Researcher: The target is a Rieske domain-containing protein from Hymenobacter: MPRWRALAGLLAFAGTLGLASCDSGSNAVEPQIPLVAFNTPINLTNQEYVALRADNGAAYVTGGVRGLIVVRQNASTYVAFERNCPYRANDTCARVRIDASRLFLRDACCASQFDLLGRPQAGPATRPLRQYTTSLSGSILTITN

The starting minibinder is: KIKEIIKIIKKLKEFKEELIENIIEIAKRNPDPKNIRRNIRFAKRLYRLYLRESIRKIRKILQ

Modelled complex:
Amino acid sequence: MPRWRALAGLLAFAGTLGLASCDSGSNAVEPQIPLVAFNTPINLTNQEYVALRADNGAAYVTGGVRGLIVVRQNASTYVAFERNCPYRANDTCARVRIDASRLFLRDACCASQFDLLGRPQAGPATRPLRQYTTSLSGSILTITN
Amino acid sequence: KIKEIIKIIKKLKEFKEELIENIIEIAKRNPDPKNIRRNIRFAKRLYRLYLRESIRKIRKILQ
Repeated sequence: MPRWRALAGLLAFAGTLGLASCDSGSNAVEPQIPLVAFNTPINLTNQEYVALRADNGAAYVTGGVRGLIVVRQNASTYVAFERNCPYRANDTCARVRIDASRLFLRDACCASQFDLLGRPQAGPATRPLRQYTTSLSGSILTITN
Repeated sequence: KIKEIIKIIKKLKEFKEELIENIIEIAKRNPDPKNIRRNIRFAKRLYRLYLRESIRKIRKILQ
């Protein structure tokens, strides 16, 4: 019966899983990006959002705590990231920018780099960018928290 | 045209130099070898994407 490998491994790991849970709790004590309620509609036909007409295009949008970066993933899917960097979020300079290459996002303050999905790639930041809810209706993209 | 292709190659070289400067900047601020290796790996990925787009542009000019 070749099915016993999984059961033995699970029982041995029970105590280890408890330690992993404790490790993930350490993120709760770091400075938090403030929670702010907002509703920001933008018209994607506006020339200031021309970058959002191409997949992986990114544009700045007013909103959130320190501004937003909106990235188009495809014609029906847009994501909105908070510009307040999750690393040392209280630092006044903790603000993410679109790199000049337009291929990634960076915080010049801590030198953290993020991909266009908001995932940390380099530098001290280990948590993803805060992401807000988006809703698309016709040409109007609404970003809310 | 050849002048357009030379411009694309110049921009590719400039991007590579910028990636190297970013690696150096991160190493100066946070000299952890694990972080430096992660940044180099990411920079290589970014260069491949930029190179692929540069080649696509050149092929379009040569059509």

Modeller: All structures and outcomes here are predictions, with no measurements behind them.

Researcher: How would Tyr50Lys, in the binder's second helix, change the interaction with the target?

Modeller: It is predicted to weaken it. Tyr50 rests against target Leu103, whereas the lysine candidate has no reliable placement. A flexible, charged side chain probably covers that leucine less well than an aromatic ring.

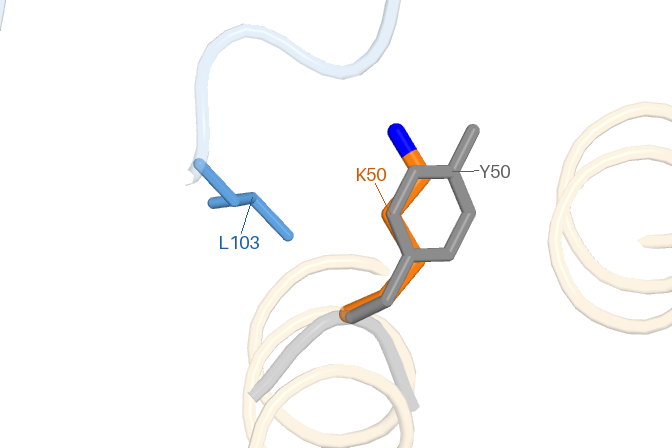
Tyr50Lys near target Leu103, with the old side chain gray, the new one orange and the target's residues blue. Dashes in these pictures mark polar contacts in a single prediction; the text goes by what most predictions agree on, which may be fewer bonds.

Researcher: Does the Arg29Ile candidate show enhanced affinity over the running best?

Modeller: No, predicted affinity is diminished. Arg29, in the first helix, hydrogen-bonds to the backbone of target Cys109. Isoleucine cannot make that bond and only grazes target Cys110 and Ala111, and the binder shifts position.

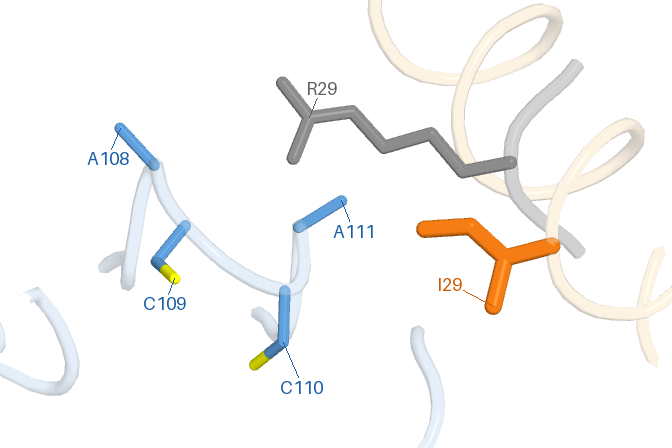
Arg29Ile with target Ala108, Cys109, Cys110 and Ala111.

Researcher: Evaluate the effect of Arg38Ser on affinity.

Modeller: Predicted affinity decreases sharply. From the second helix, Arg38 lies against target Gln121 and hydrogen-bonds to its backbone. Serine is probably too short to do either, and no dependable complex emerges.

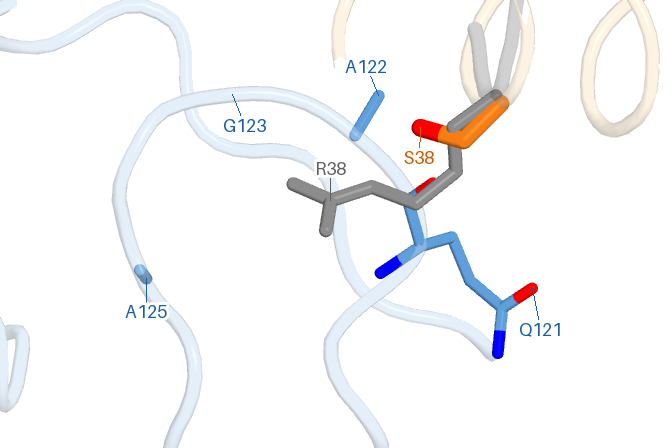
Arg38Ser overlaid on the earlier pose, with target Gln121, Ala122, Gly123 and Ala125.

Researcher: How would Leu46Trp change the interaction?

Modeller: It is expected to weaken it greatly. Leu46, on the second helix, nestles against target Leu103 and Phe104. Tryptophan is also hydrophobic, but leaves the binder's position uncertain, perhaps because its rings do not fit there.

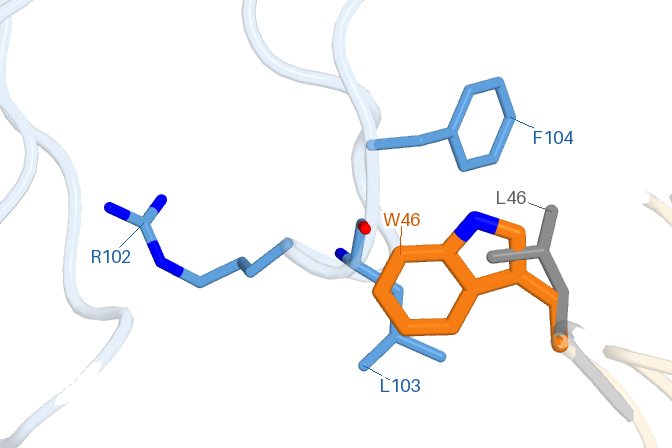
Leu46Trp overlaid on the earlier pose, with target Arg102, Leu103 and Phe104.

Researcher: Does Asn30Arg enhance affinity over the running best?

Modeller: No, computed affinity is much diminished. Asn30, in the binder's loop, only brushes target Pro124. The arginine candidate cannot be placed reliably, which that faint contact does not explain.

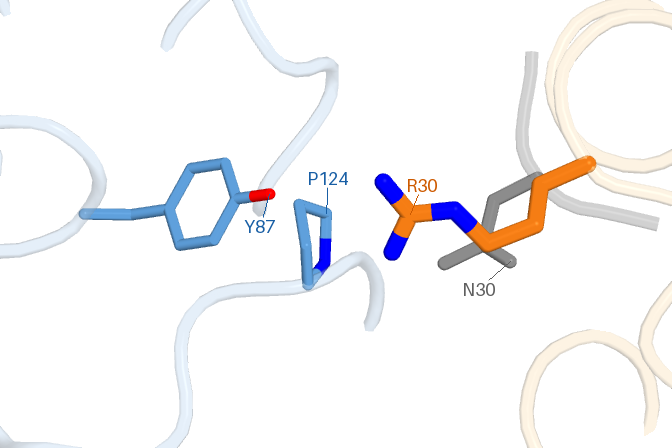
Asn30Arg overlaid on the earlier pose, with target Tyr87 and Pro124.

Researcher: What is the effect of Arg29Trp on affinity?

Modeller: Modelled affinity decreases steeply, with no convincing binding arrangement. A bulky, rigid ring seems a poor substitute for arginine's flexible reach to the backbone of target Cys109.

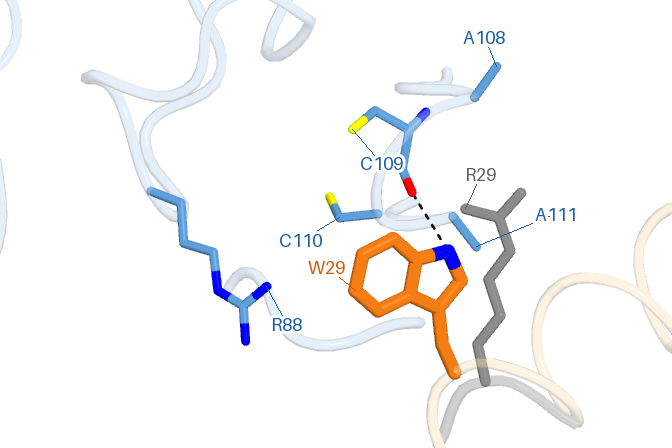
Arg29Trp with target Arg88 and Ala108 through Ala111.

Researcher: How would Phe15Ser change the interaction?

Modeller: It is predicted to weaken it severely. Phe15, on the first helix, sits against target Ser101 and Leu103. Serine removes a broad nonpolar surface, which may be why this candidate finds no clear seat on the target.

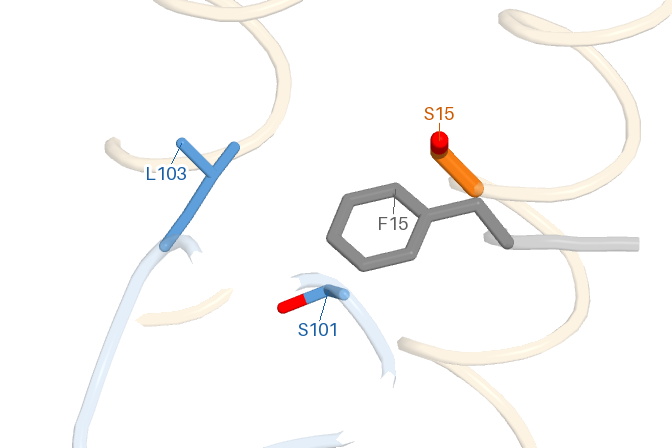
Phe15Ser with target Ser101 and Leu103.

Researcher: Does the Arg38Gln candidate show enhanced affinity?

Modeller: No, predicted affinity is greatly diminished, and the pose is uncertain. Glutamine can donate hydrogen bonds, but it is shorter than arginine and uncharged. Polarity alone seems insufficient beside target Gln121.

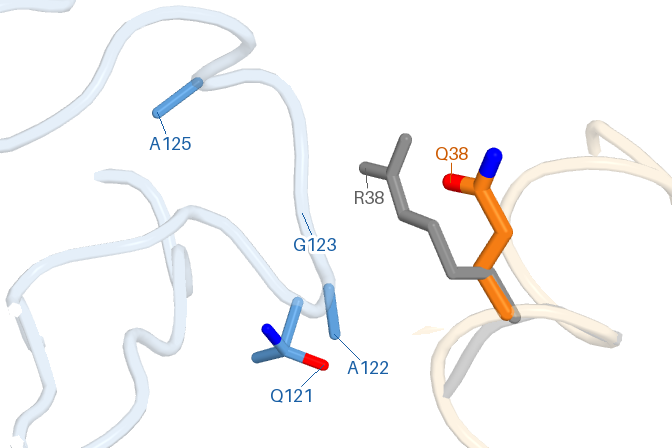
Arg38Gln overlaid on the earlier pose, with target Gln121, Ala122, Gly123 and Ala125.

Researcher: Evaluate the effect of Arg29Glu.

Modeller: Computed affinity decreases, and the binder has no trustworthy placement. Glutamate reverses the charge and cannot donate a hydrogen bond to the backbone of target Cys109. Together with isoleucine and tryptophan, it suggests this position needs a long donor.

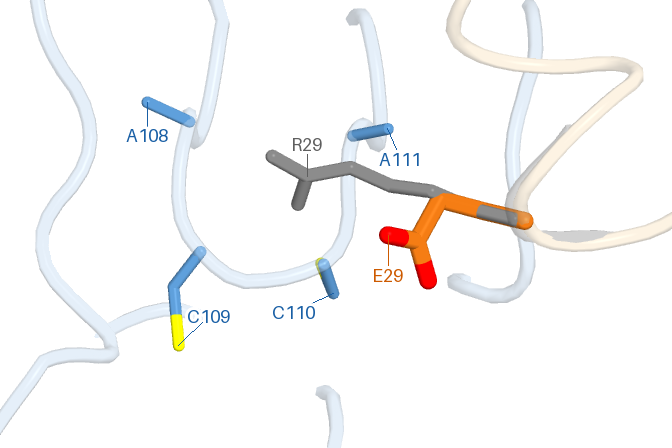
Arg29Glu overlaid on the earlier pose, with target Ala108 through Ala111.

Researcher: How would Ile26Phe change the interaction?

Modeller: It is expected to weaken it substantially. Ile26, in the first helix, lightly touches target Ala111, Gln113, Ala122 and Gly123. Phenylalanine yields no well-defined complex, so light contact may not mean there is room for a ring.

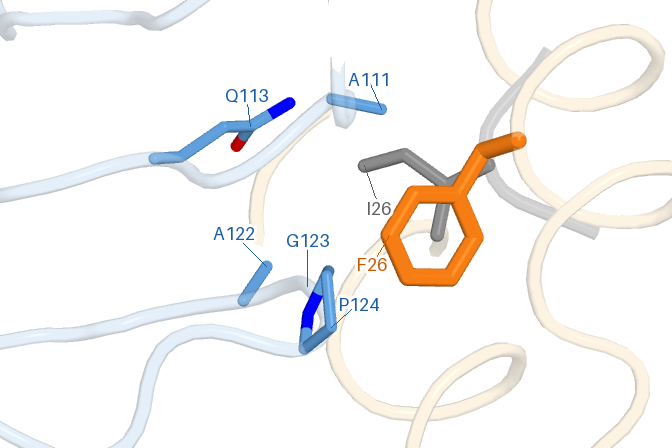
Ile26Phe with target Ala111, Gln113 and Ala122 through Pro124.

Researcher: Does Arg38Met improve on the running best?

Modeller: No, modelled affinity is far lower, with no settled pose. Methionine keeps much of the length but cannot donate a hydrogen bond to the backbone of target Gln121. The swaps here suggest that arginine's combination of reach, charge and donor groups matters.

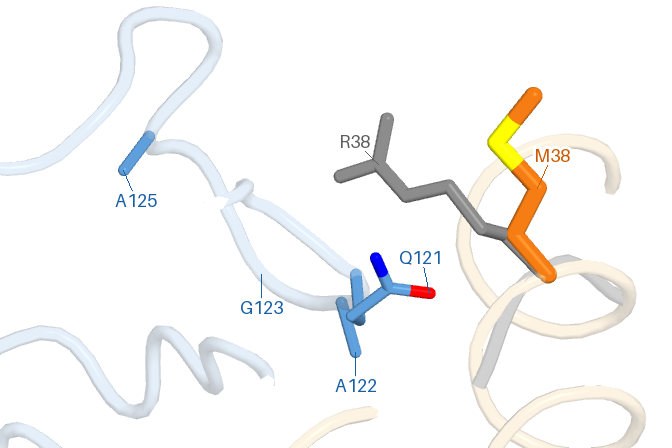
Arg38Met overlaid on the earlier pose, with target Gln121, Ala122, Gly123 and Ala125.

Researcher: Evaluate the effect of Asn35His on affinity.

Modeller: Predicted affinity decreases greatly. Asn35, in the second helix, fits against target Gly123 and hydrogen-bonds to its backbone. Histidine leaves the placement in doubt, possibly because its ring is awkward so close to the target's main chain.

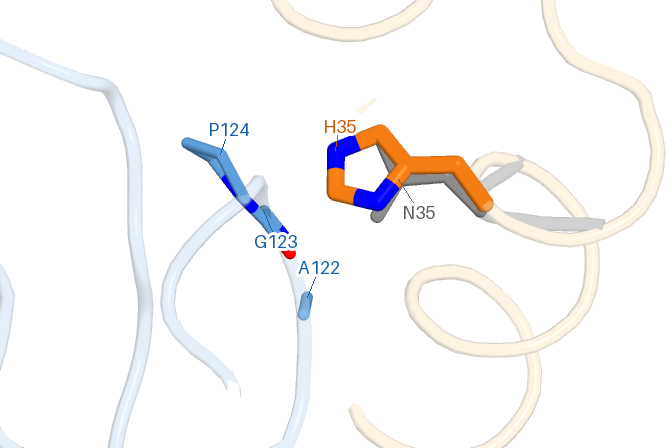
Asn35His overlaid on the earlier pose, with target Ala122, Gly123 and Pro124.

Researcher: How would Asn35Gln change the interaction?

Modeller: It is predicted to weaken it sharply, again without a reliable pose. Glutamine keeps the amide but adds a carbon. Like histidine, it may be too large for the close fit at target Gly123. The starting design remains the running best.

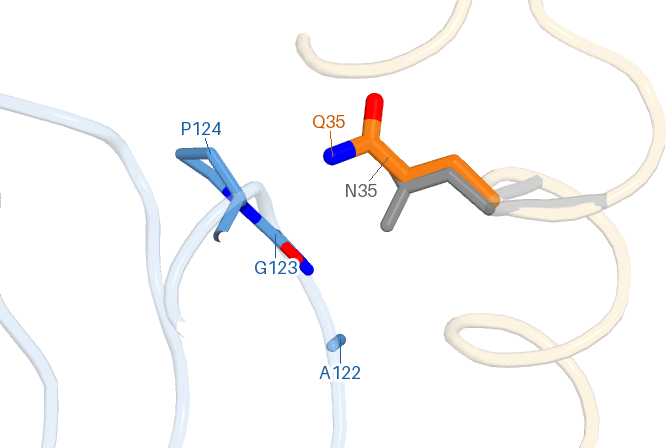
Asn35Gln overlaid on the earlier pose, with target Ala122, Gly123 and Pro124.

Researcher: Does the Asn30His candidate show enhanced affinity over the running best?

Modeller: Yes, predicted affinity is greatly enhanced. Where asparagine only brushes target Pro124, histidine lies against it and hydrogen-bonds to the backbone of target Cys110. Binder Phe15 also gains contact with target Phe104, and binder Ile26 with target Ala122. A compact polar ring seems to bridge two target loops in a way that neither asparagine nor the long arginine can. This candidate becomes the running best.

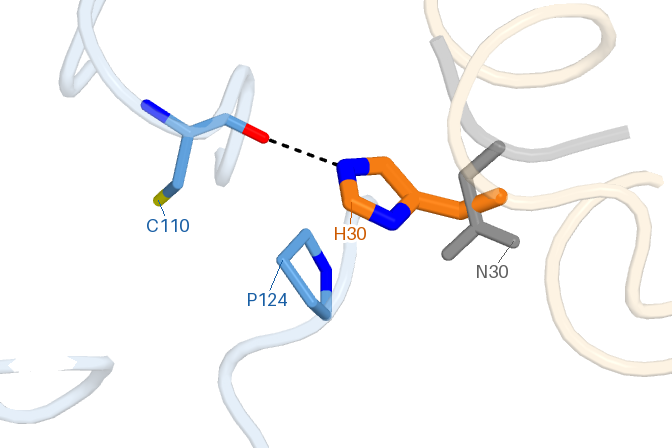
Asn30His with target Cys110 and Pro124.

Researcher: Evaluate the effect of adding Glu25Asp.

Modeller: Computed affinity increases. Glu25, in the first helix, skims target Arg106, Ala108 and Ala111, while the shorter aspartate skims only Ala111. Binder Arg38 gains a hydrogen bond to the backbone of target Gly123, and binder Arg29 loses its packing against target Cys110. Aspartate's own contacts do not explain the gain, which may be indirect. The swap joins Asn30His in the running best.

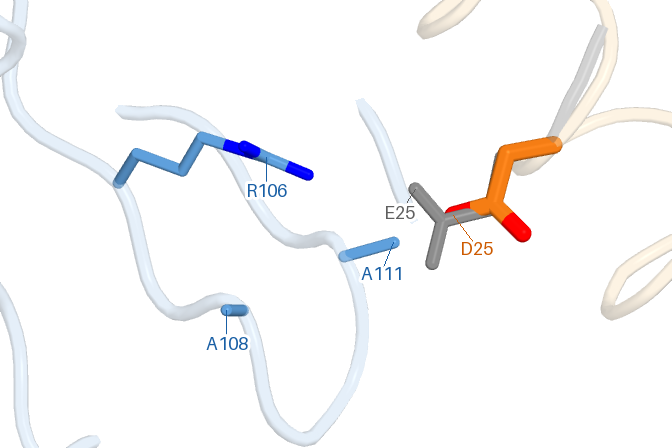
Glu25Asp with target Arg106, Ala108 and Ala111.

Researcher: How would Leu46Asp change the interaction?

Modeller: It is expected to weaken it severely, leaving no credible pose. Burying a charge against target Leu103 and Phe104 is probably costly. Taken with tryptophan, this suggests that both size and hydrophobicity matter here.

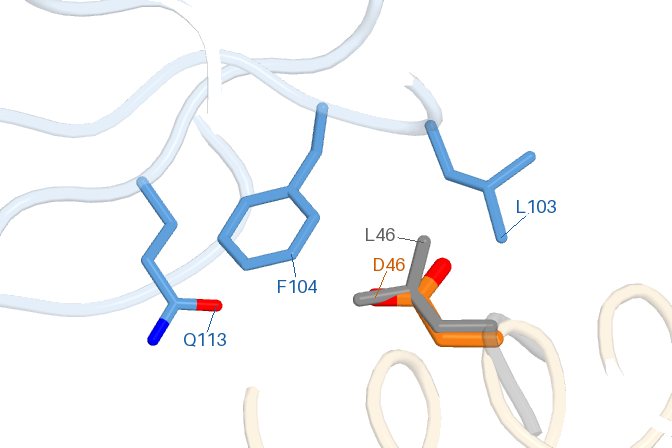
Leu46Asp overlaid on the earlier pose, with target Leu103, Phe104 and Gln113.

Researcher: Does Arg45Glu enhance affinity over the running best?

Modeller: No, predicted affinity is diminished. Arg45, on the second helix, hydrogen-bonds to target Gln121, while glutamate makes no lasting contact, perhaps for lack of reach or a donor group. Binder Ile26 gains contact with target Ala111, but binder Phe15 loses target Phe104. The swap is not kept.

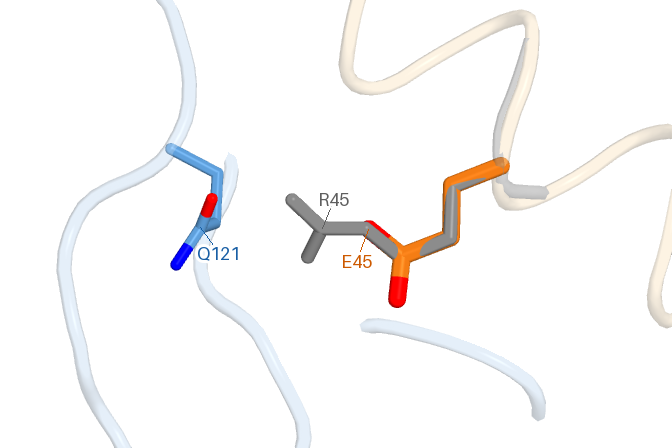
Arg45Glu with target Gln121.

Researcher: Which candidate ranks highest overall?

Modeller: Glu25Asp+Asn30His, which has a confidently modelled interface and is predicted to bind far better than the start: KIKEIIKIIKKLKEFKEELIENIIDIAKRHPDPKNIRRNIRFAKRLYRLYLRESIRKIRKILQ

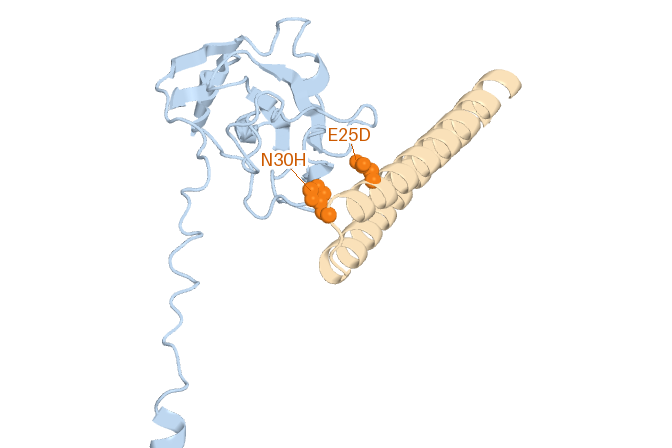
The final complex, with the target pale blue, the binder pale orange and the Glu25Asp+Asn30His side chains as orange spheres.

Researcher: What does this target want from a binder?

Modeller: The predictions favor nonpolar cover over target Leu103 and Phe104, supplied by binder Phe15, Phe42, Leu46, Leu49 and Tyr50. The swaps support aromatic rings at 15 and 50 and a medium-sized hydrophobic side chain at 46.

They also favor hydrogen bonds to the target's loops. In the best candidate, binder Arg29 reaches the target backbone at Ala108 and Cys109, and binder Arg38 reaches it at Gln121 and Gly123. Binder Arg45 bonds to target Gln121, and binder Asn39 to the backbone of target Gly123. Histidine at binder position 30 links target Cys110 and Pro124. Aspartate is preferred to glutamate at 25, and asparagine to larger residues at 35, although Asn35 is not among the final design's main contacts.

The predictions argue against replacing the binder's arginines at 29, 38 and 45, shrinking Phe15 to serine, placing charge at 46 or 50, putting arginine at 30, or adding large rings at 26 or 46.